What CDR changes do to a VHH on an ankyrin repeat protein, one variant at a time

The target is an ankyrin repeat domain-containing protein from Bdellovibrionales, possibly just one domain of it, and the binder is a 125-residue nanobody (VHH). Nothing here has been near a bench: the structures and the binding outcomes are all computer predictions.

Target sequence: MLKGFNSDVEFDGRTYHVQTEDWGQRNPFLVSRVFLHGAVLRTLKTSYTDVLPEALAKDKQALHLAMELQHQKILDLLLSGKLVN
Starting binder sequence: QVQLQESGGGLVQAGGSLRLSCAASGRTDIIKIVGWFRQAPGKEREFVAAIDFILRTTKYVDSVKGRFTISRDNSKNTVYLEMNSLKPEDTAVYYCGAATDVLIGGSSAAAYDYWGQGTQVTVSS

Binder residues are numbered straight along the chain, not by an antibody scheme. In the starting model, CDR3 does most of the work. Binder V102 and I104 pair backbone to backbone with the target strand at T43 and K45, and their side chains rest on target L44, with I104 also reaching T46 and K73. Binder D101 forms a salt bridge with target K45. Further along, G106 and S107 hydrogen-bond to target D50, and A111 sits against target F29. CDR2 adds L55 against target L77 and a salt bridge from K59 to D50. Each variant below is built on the best design so far and compared with it.

The first variant carries S107A and S108D, neighbours in CDR3. In the S107A/S108D variant, the binder's hold on the target is predicted to be much weaker. S107 hydrogen-bonds to target D50 through both its backbone and its side chain, while S108 only skims S47, T49 and D50. The new model has no trustworthy placement, so there are no new contacts to read. A likely reason is that alanine has no hydroxyl to offer D50, and an aspartate at 108 puts a second negative charge near it. The starting design stays the best so far.

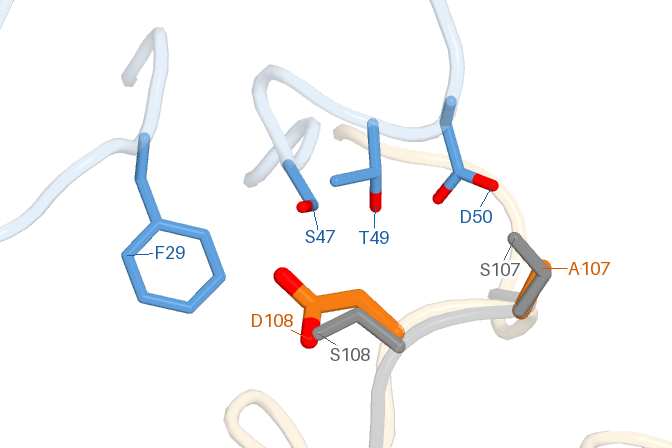
Close-up of S107A and S108D near target F29, S47, T49 and D50, with the old side chains in gray, the new ones in orange and the target's residues in blue. In every panel, a dashed line is a polar contact in that particular model; only those that persist from model to model count as bonds in the text.

Next come I54E in CDR2 and I104D in CDR3. Predicted affinity for the target after I54E and I104D: much reduced. I54 makes only slight contact with target R42, K82 and L83, but I104 packs on L44, T46 and K73 and shares a backbone pairing with K45. The variant's pose is too uncertain to show what replaces this. Probably a charged aspartate is a poor stand-in for a greasy side chain resting on L44. Neither mutation is kept.

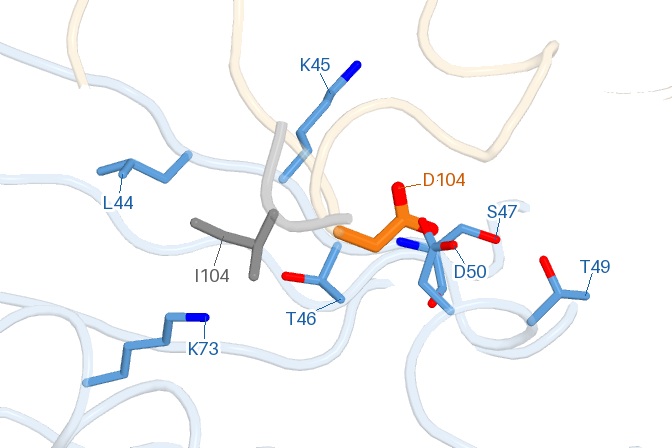
Close-up of I104D beside target L44, K45, T46 and K73.

The same two positions change again, to I54D and I104R. The computed verdict on I54D plus I104R is much reduced binding. The contacts at stake are the same: a light touch from I54, and the I104 packing and pairing along the target strand. Again the model gives no reliable placement. Arginine is long and positively charged, so it likely suits the spot by L44 badly, with K45 and K73 close by. The starting design remains the reference.

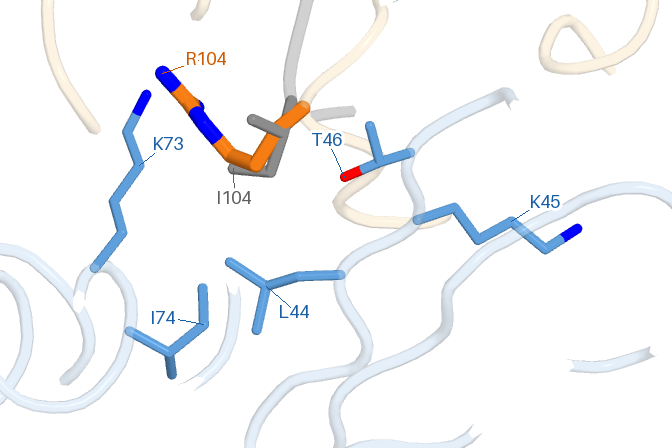
Close-up of I104R beside target L44, K45, T46, K73 and I74.

Now two CDR3 mutations, V102D and S107H. For the V102D/S107H variant, binding to the target probably deteriorates, and by a wide margin. V102 pairs through its backbone with target T43 and K45 while its side chain packs on L44; S107 holds D50. No dependable pose emerges for the variant. The likeliest problem is a charged aspartate facing greasy L44, though the bulkier histidine may also disturb the D50 contact. Neither is carried forward.

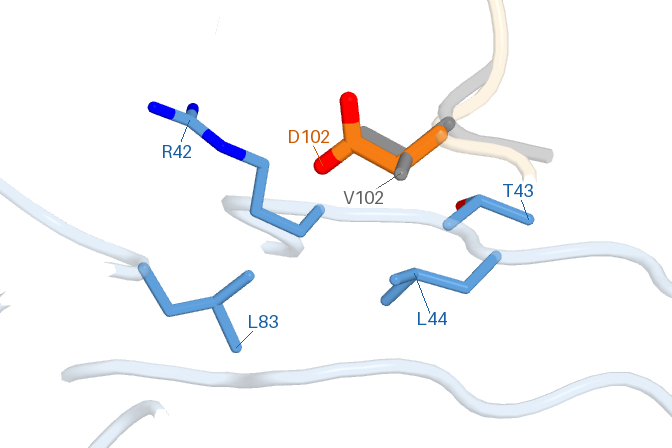
Close-up of V102D near target R42, T43, L44 and L83.

L103R and G106L also fall in CDR3. In the L103R/G106L variant, the binder's hold on the target is modelled as much weaker. L103 has only marginal contact with target K45, and G106 gives a backbone hydrogen bond to D50. The new complex can't be placed with any confidence. Arginine beside K45 sets two positive charges against each other, a plausible cost, and the leucine adds bulk where there was none. The best design so far is unchanged.

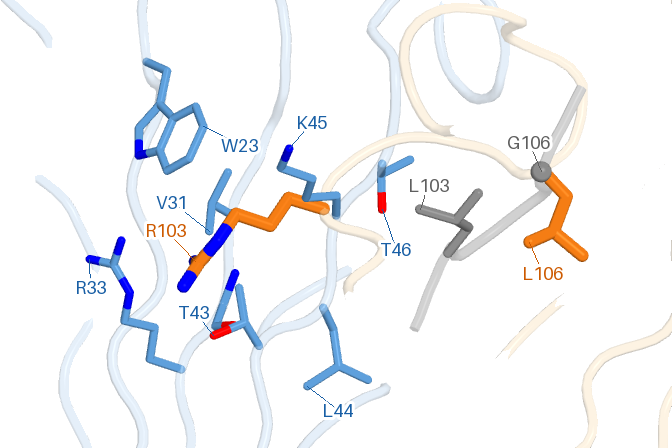
Close-up of L103R and G106L near target T43, L44, K45 and T46.

Position 103 changes once more, in L103W with G105S. Predicted affinity for the target after L103W and G105S: much reduced. Both original residues touch the target only lightly, L103 at K45 and G105 at D50, and the variant's pose is unreliable. The lost contacts are too small to explain so large a drop. One guess is that both replacements are bulkier than this stretch of loop tolerates. The starting design stands.

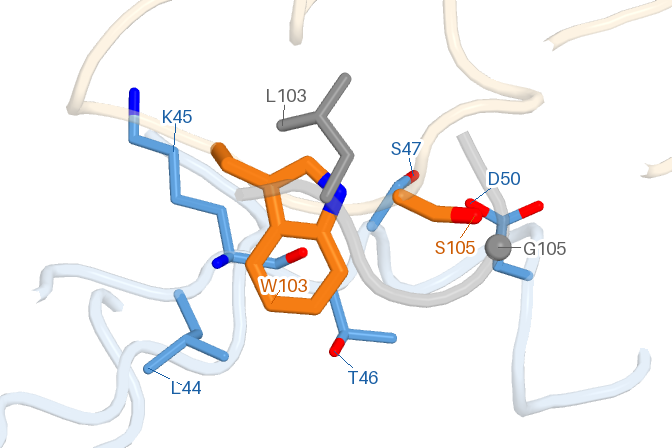
Close-up of L103W and G105S near target L44, K45, T46 and D50.

D52E and R56E are both in CDR2, where neither original residue has a steady contact with the target. The computed verdict on D52E plus R56E is improved binding. E52 still touches nothing steadily, and E56 only grazes target K82. Elsewhere, binder K32 in CDR1 now lies close to target R42, like charge near like, which shouldn't help. The plausible gain is at 56, where a positive charge becomes a negative one near K82, but the pair was tested together, so the credit stays shared. Both mutations are kept, and this becomes the best design so far.

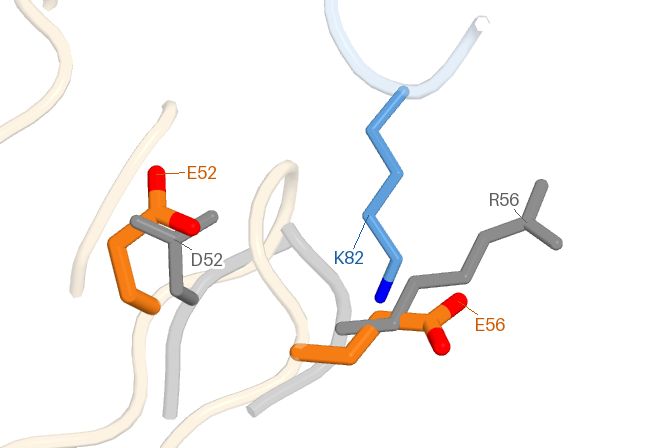
Close-up of D52E and R56E near target K82.

On that new background come K32R in CDR1 and I104V in CDR3. For the K32R/I104V variant, binding to the target probably deteriorates. The contacts hardly show why. R32 sits as close to target R42 as K32 did, with the same clash of charge, and V104 keeps both the backbone pairing with K45 and the packing on T46. I54 even gains packing on L83. Valine is smaller than isoleucine, so it may simply fill the spot less well. K32 and I104 stay.

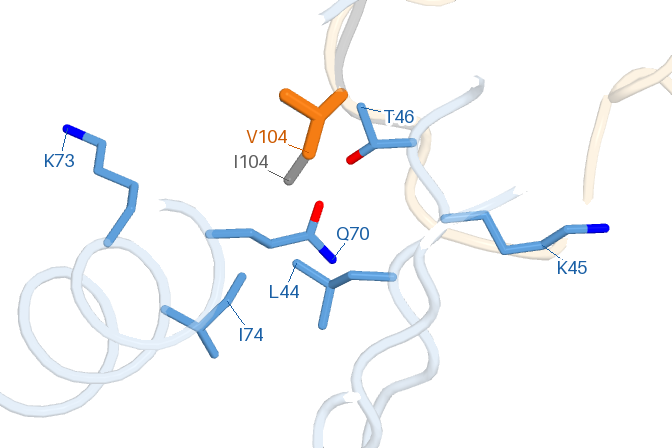
Close-up of I104V near target L44, K45, T46, Q70 and K73.

I104D returns, this time with S107Y. In the I104D/S107Y variant, the binder's hold on the target is predicted to be much weaker. I104 packs on target T46 and pairs with K45, and S107 hydrogen-bonds to D50 through backbone and side chain. The model finds no believable pose for the variant. A charge in place of a greasy side chain is again the likely trouble, and tyrosine is far larger than the serine it replaces. The design with E52 and E56 still leads.

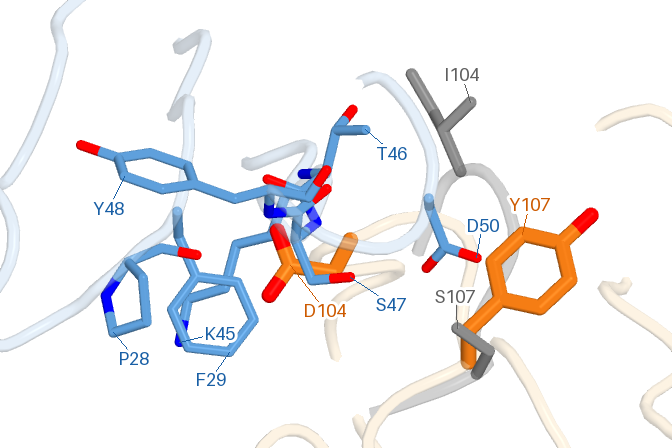
Close-up of I104D and S107Y near target F29, K45, T46 and D50.

L103Q and A111F sit towards opposite ends of the CDR3 contact. Predicted affinity for the target after L103Q and A111F: much reduced. In the best design so far, L103 packs on target K45 and A111 on F29; in the variant, neither contact can be read with confidence. Phenylalanine against F29 sounds attractive on paper, but it is much bigger than alanine and may not fit. Glutamine also gives up the greasy surface of leucine. Neither is adopted.

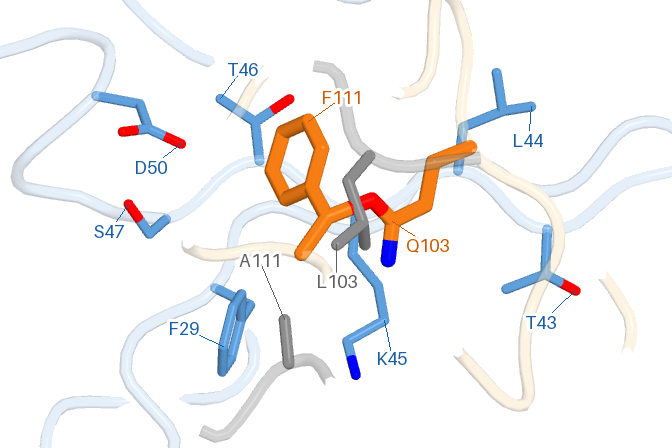
Close-up of L103Q and A111F near target F29, K45, T46 and D50.

V102N and S108T are both in CDR3. The computed verdict on V102N plus S108T is much reduced binding. V102 pairs with target T43 and K45 and packs on L44, while S108 only brushes F29, S47, T49 and D50. The variant has no settled pose. Asparagine is polar where valine was greasy, a likely mismatch with L44; what the threonine contributes can't be told. V102 and S108 stay.

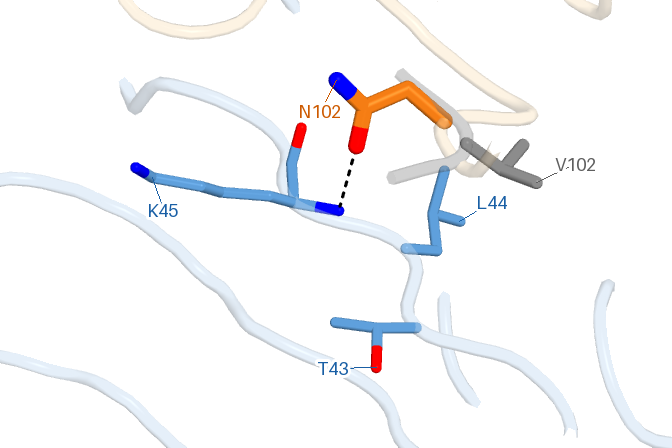
Close-up of V102N near target T43, L44 and K45.

S108N and A111S come next, again in CDR3. For the S108N/A111S variant, binding to the target probably deteriorates. This model is readable, and locally it looks good: N108 packs on target S47 and hydrogen-bonds to T49, where S108 had only light contact, and S111 still packs on F29. But L103 loses its packing on K45. Perhaps the new polar contacts don't repay that loss, and serine is a more polar partner for F29 than alanine. Both mutations are dropped.

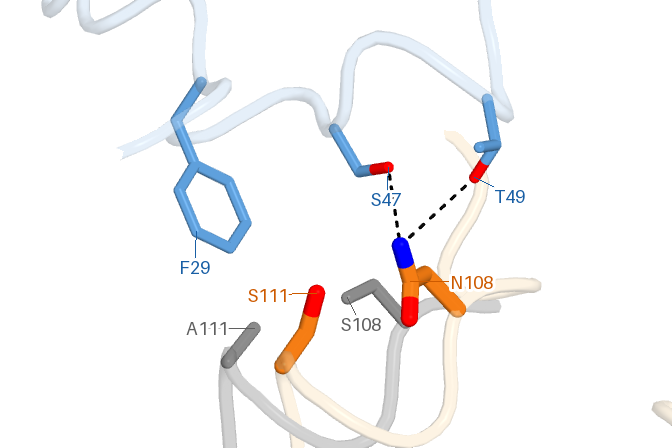
Close-up of S108N and A111S near target F29, S47 and T49.

L55E in CDR2 is paired with D101E in CDR3. In the L55E/D101E variant, the binder's hold on the target is modelled as much weaker. E55 gains salt bridges to target K73 and K82 and still packs on L77. E101, though, loses the salt bridge that D101 made with K45, keeping its packing on T43 and gaining a backbone pairing with K45. The pairings of V102 with T43 and I104 with K45 also vanish. A plausible reading is that the longer glutamate doesn't suit position 101, and that new charge pairs in CDR2 can't pay for a disturbed CDR3. L55 and D101 remain.

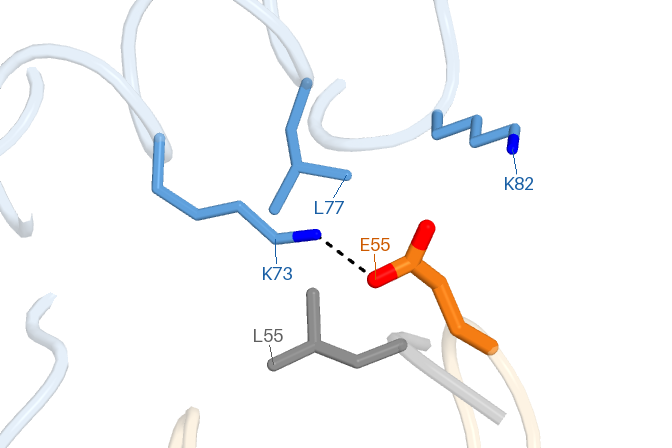
Close-up of L55E near target K73, L77 and K82.

I33T is in CDR1 and V102I in CDR3. Predicted affinity for the target after I33T and V102I: much improved. Position 33 has no steady target contact before or after. I102 keeps everything V102 had: the backbone pairing with target T43 and K45, and the packing on L44. K32 also no longer crowds R42 with like charge. Isoleucine's extra greasy bulk against L44 probably helps, but the contact list barely changes, and the two mutations aren't separated. Both are carried forward, giving a new best design so far with T33, E52, E56 and I102.

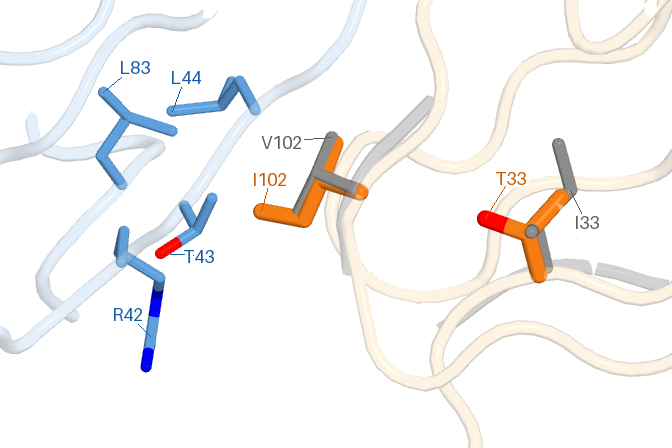
Close-up of I33T and V102I near target R42, T43, L44 and L83.

From there, L55W in CDR2 goes with I102S in CDR3. The computed verdict on L55W plus I102S is much reduced binding. L55 packs on target L77, and I102 packs on L44 while pairing with T43 and K45. No confident placement survives the change. Serine is small and polar, so it likely gives L44 little to rest on; whether tryptophan also hurts can't be separated. L55 and I102 stay.

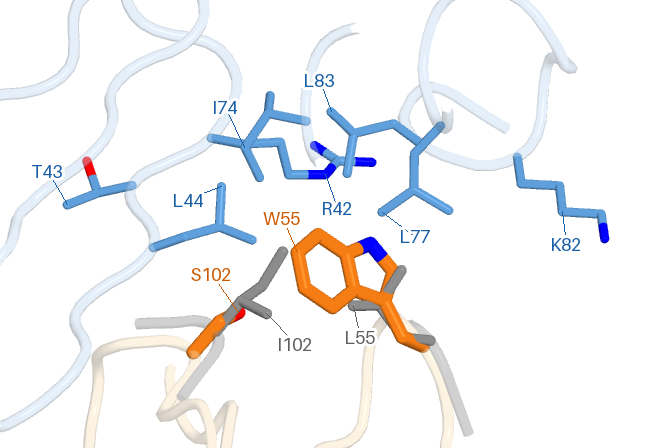
Close-up of L55W and I102S near target L44, I74, L77 and K82.

L55K is combined with D101I. For the L55K/D101I variant, binding to the target probably deteriorates sharply. L55 rests on target L77, and D101 has its salt bridge with K45 plus packing on T43 and K45. The variant yields no trustworthy pose. Isoleucine can't form that salt bridge, and a lysine at 55 would bring positive charge towards K73 and K82, so both changes look unfavourable. The best design so far holds.

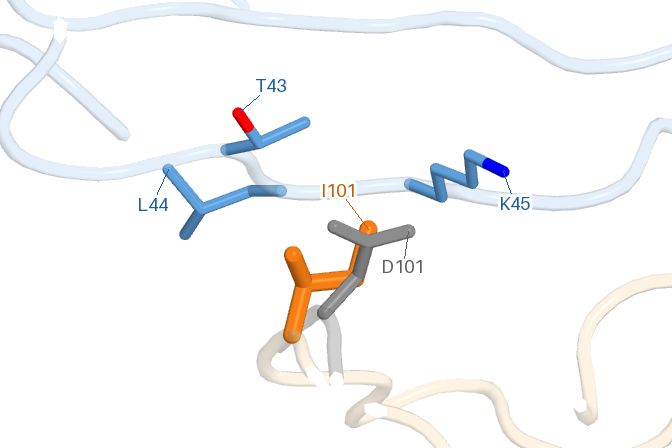
Close-up of D101I near target T43, L44 and K45.

I54N in CDR2 joins I102Y in CDR3. In the I54N/I102Y variant, the binder's hold on the target is predicted to be much weaker. Judged by contacts alone, that is surprising. N54 gains a hydrogen bond to the backbone of target K82, Y102 keeps the pairing with T43 and K45 and packs on both R42 and L44, and I104 picks up Q70. The contacts don't explain the drop; perhaps tyrosine is simply too big for the spot. I54 and I102 are retained.

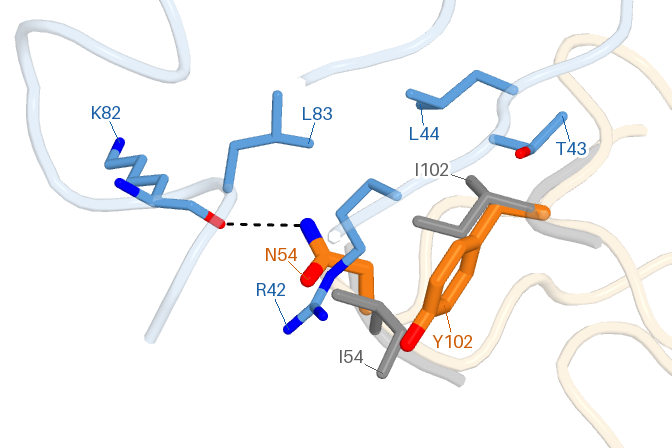
Close-up of I54N and I102Y near target R42, T43, L44, K82 and L83.

D101N and G106K are both in CDR3. Predicted affinity for the target after D101N and G106K: much reduced. N101 still packs on target K45 but loses T43 and the salt bridge. K106 keeps the backbone hydrogen bond to D50, yet the K59 salt bridge with D50 is gone. I104 trades T46 for Q70, and G105 gains a backbone hydrogen bond to T46. Asparagine is close to aspartate in size but has no charge, so losing the pull on K45 is a likely part of the cost. Neither mutation is kept.

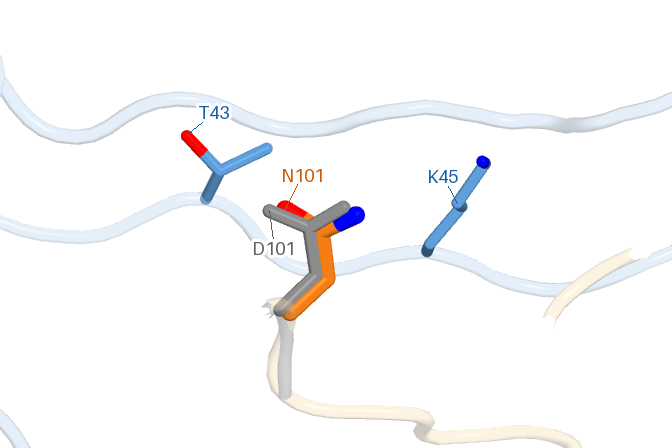
Close-up of D101N near target T43 and K45.

K59Y in CDR2 is tried with L103S in CDR3. The computed verdict on K59Y plus L103S is reduced binding. K59 forms a salt bridge with target D50, whereas Y59 has no steady contact. L103 packs on K45, whereas S103 only grazes it. Tyrosine carries no positive charge to offer D50, and serine is too small to cover K45 as leucine does, so both probably contribute. K59 and L103 stay.

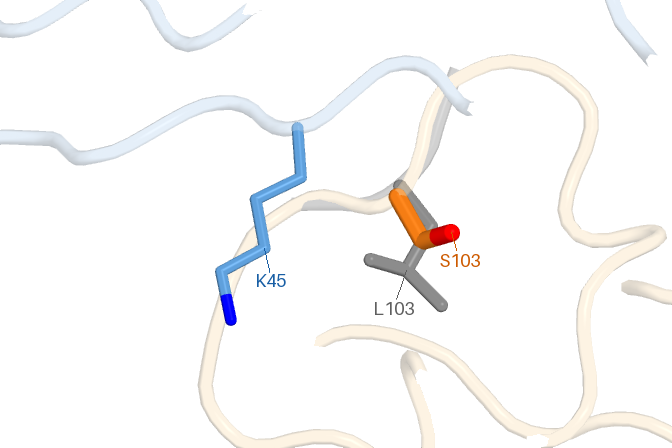
Close-up of L103S near target K45.

The overall best is therefore the starting nanobody with I33T, D52E, R56E and V102I, and it is predicted to bind much better than the start.

Final binder sequence: QVQLQESGGGLVQAGGSLRLSCAASGRTDIIKTVGWFRQAPGKEREFVAAIEFILETTKYVDSVKGRFTISRDNSKNTVYLEMNSLKPEDTAVYYCGAATDILIGGSSAAAYDYWGQGTQVTVSS

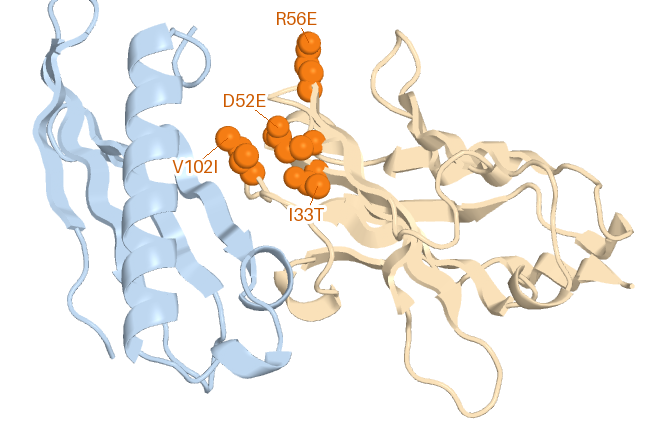
The whole final complex, with the target in pale blue, the binder in pale orange and the side chains that differ from the start as orange spheres.

So what does this target want from a binder? The predictions favor a CDR3 that pairs with the strand at target T43 and K45 and keeps greasy, mid-sized side chains at 102 and 104. Isoleucine is the best seen at both, though its advantage at 102 was tested only alongside I33T. Every variant with a polar or charged residue at either position is predicted to do much worse, as is the one with tyrosine at 102.

Keep aspartate at 101 for K45: glutamate, asparagine and isoleucine all appear in losing pairs. Leucine at 103 is also worth keeping, since arginine, tryptophan, glutamine and serine all come with weaker predicted binding. Around target D50, the models favor the small G106 and S107, with K59 supplying positive charge. Near F29, small residues at 108 and 111 look safest, and extra contacts there don't guarantee a gain.

In CDR2, leucine at 55 suits L77, and negative charge at 56 may suit the side near K82. Avoid putting positive charge near K45, K73 or K82, or more negative charge near D50. Because mutations were always tested in pairs, treat each single-position lesson as a lead to test alone, not a settled rule.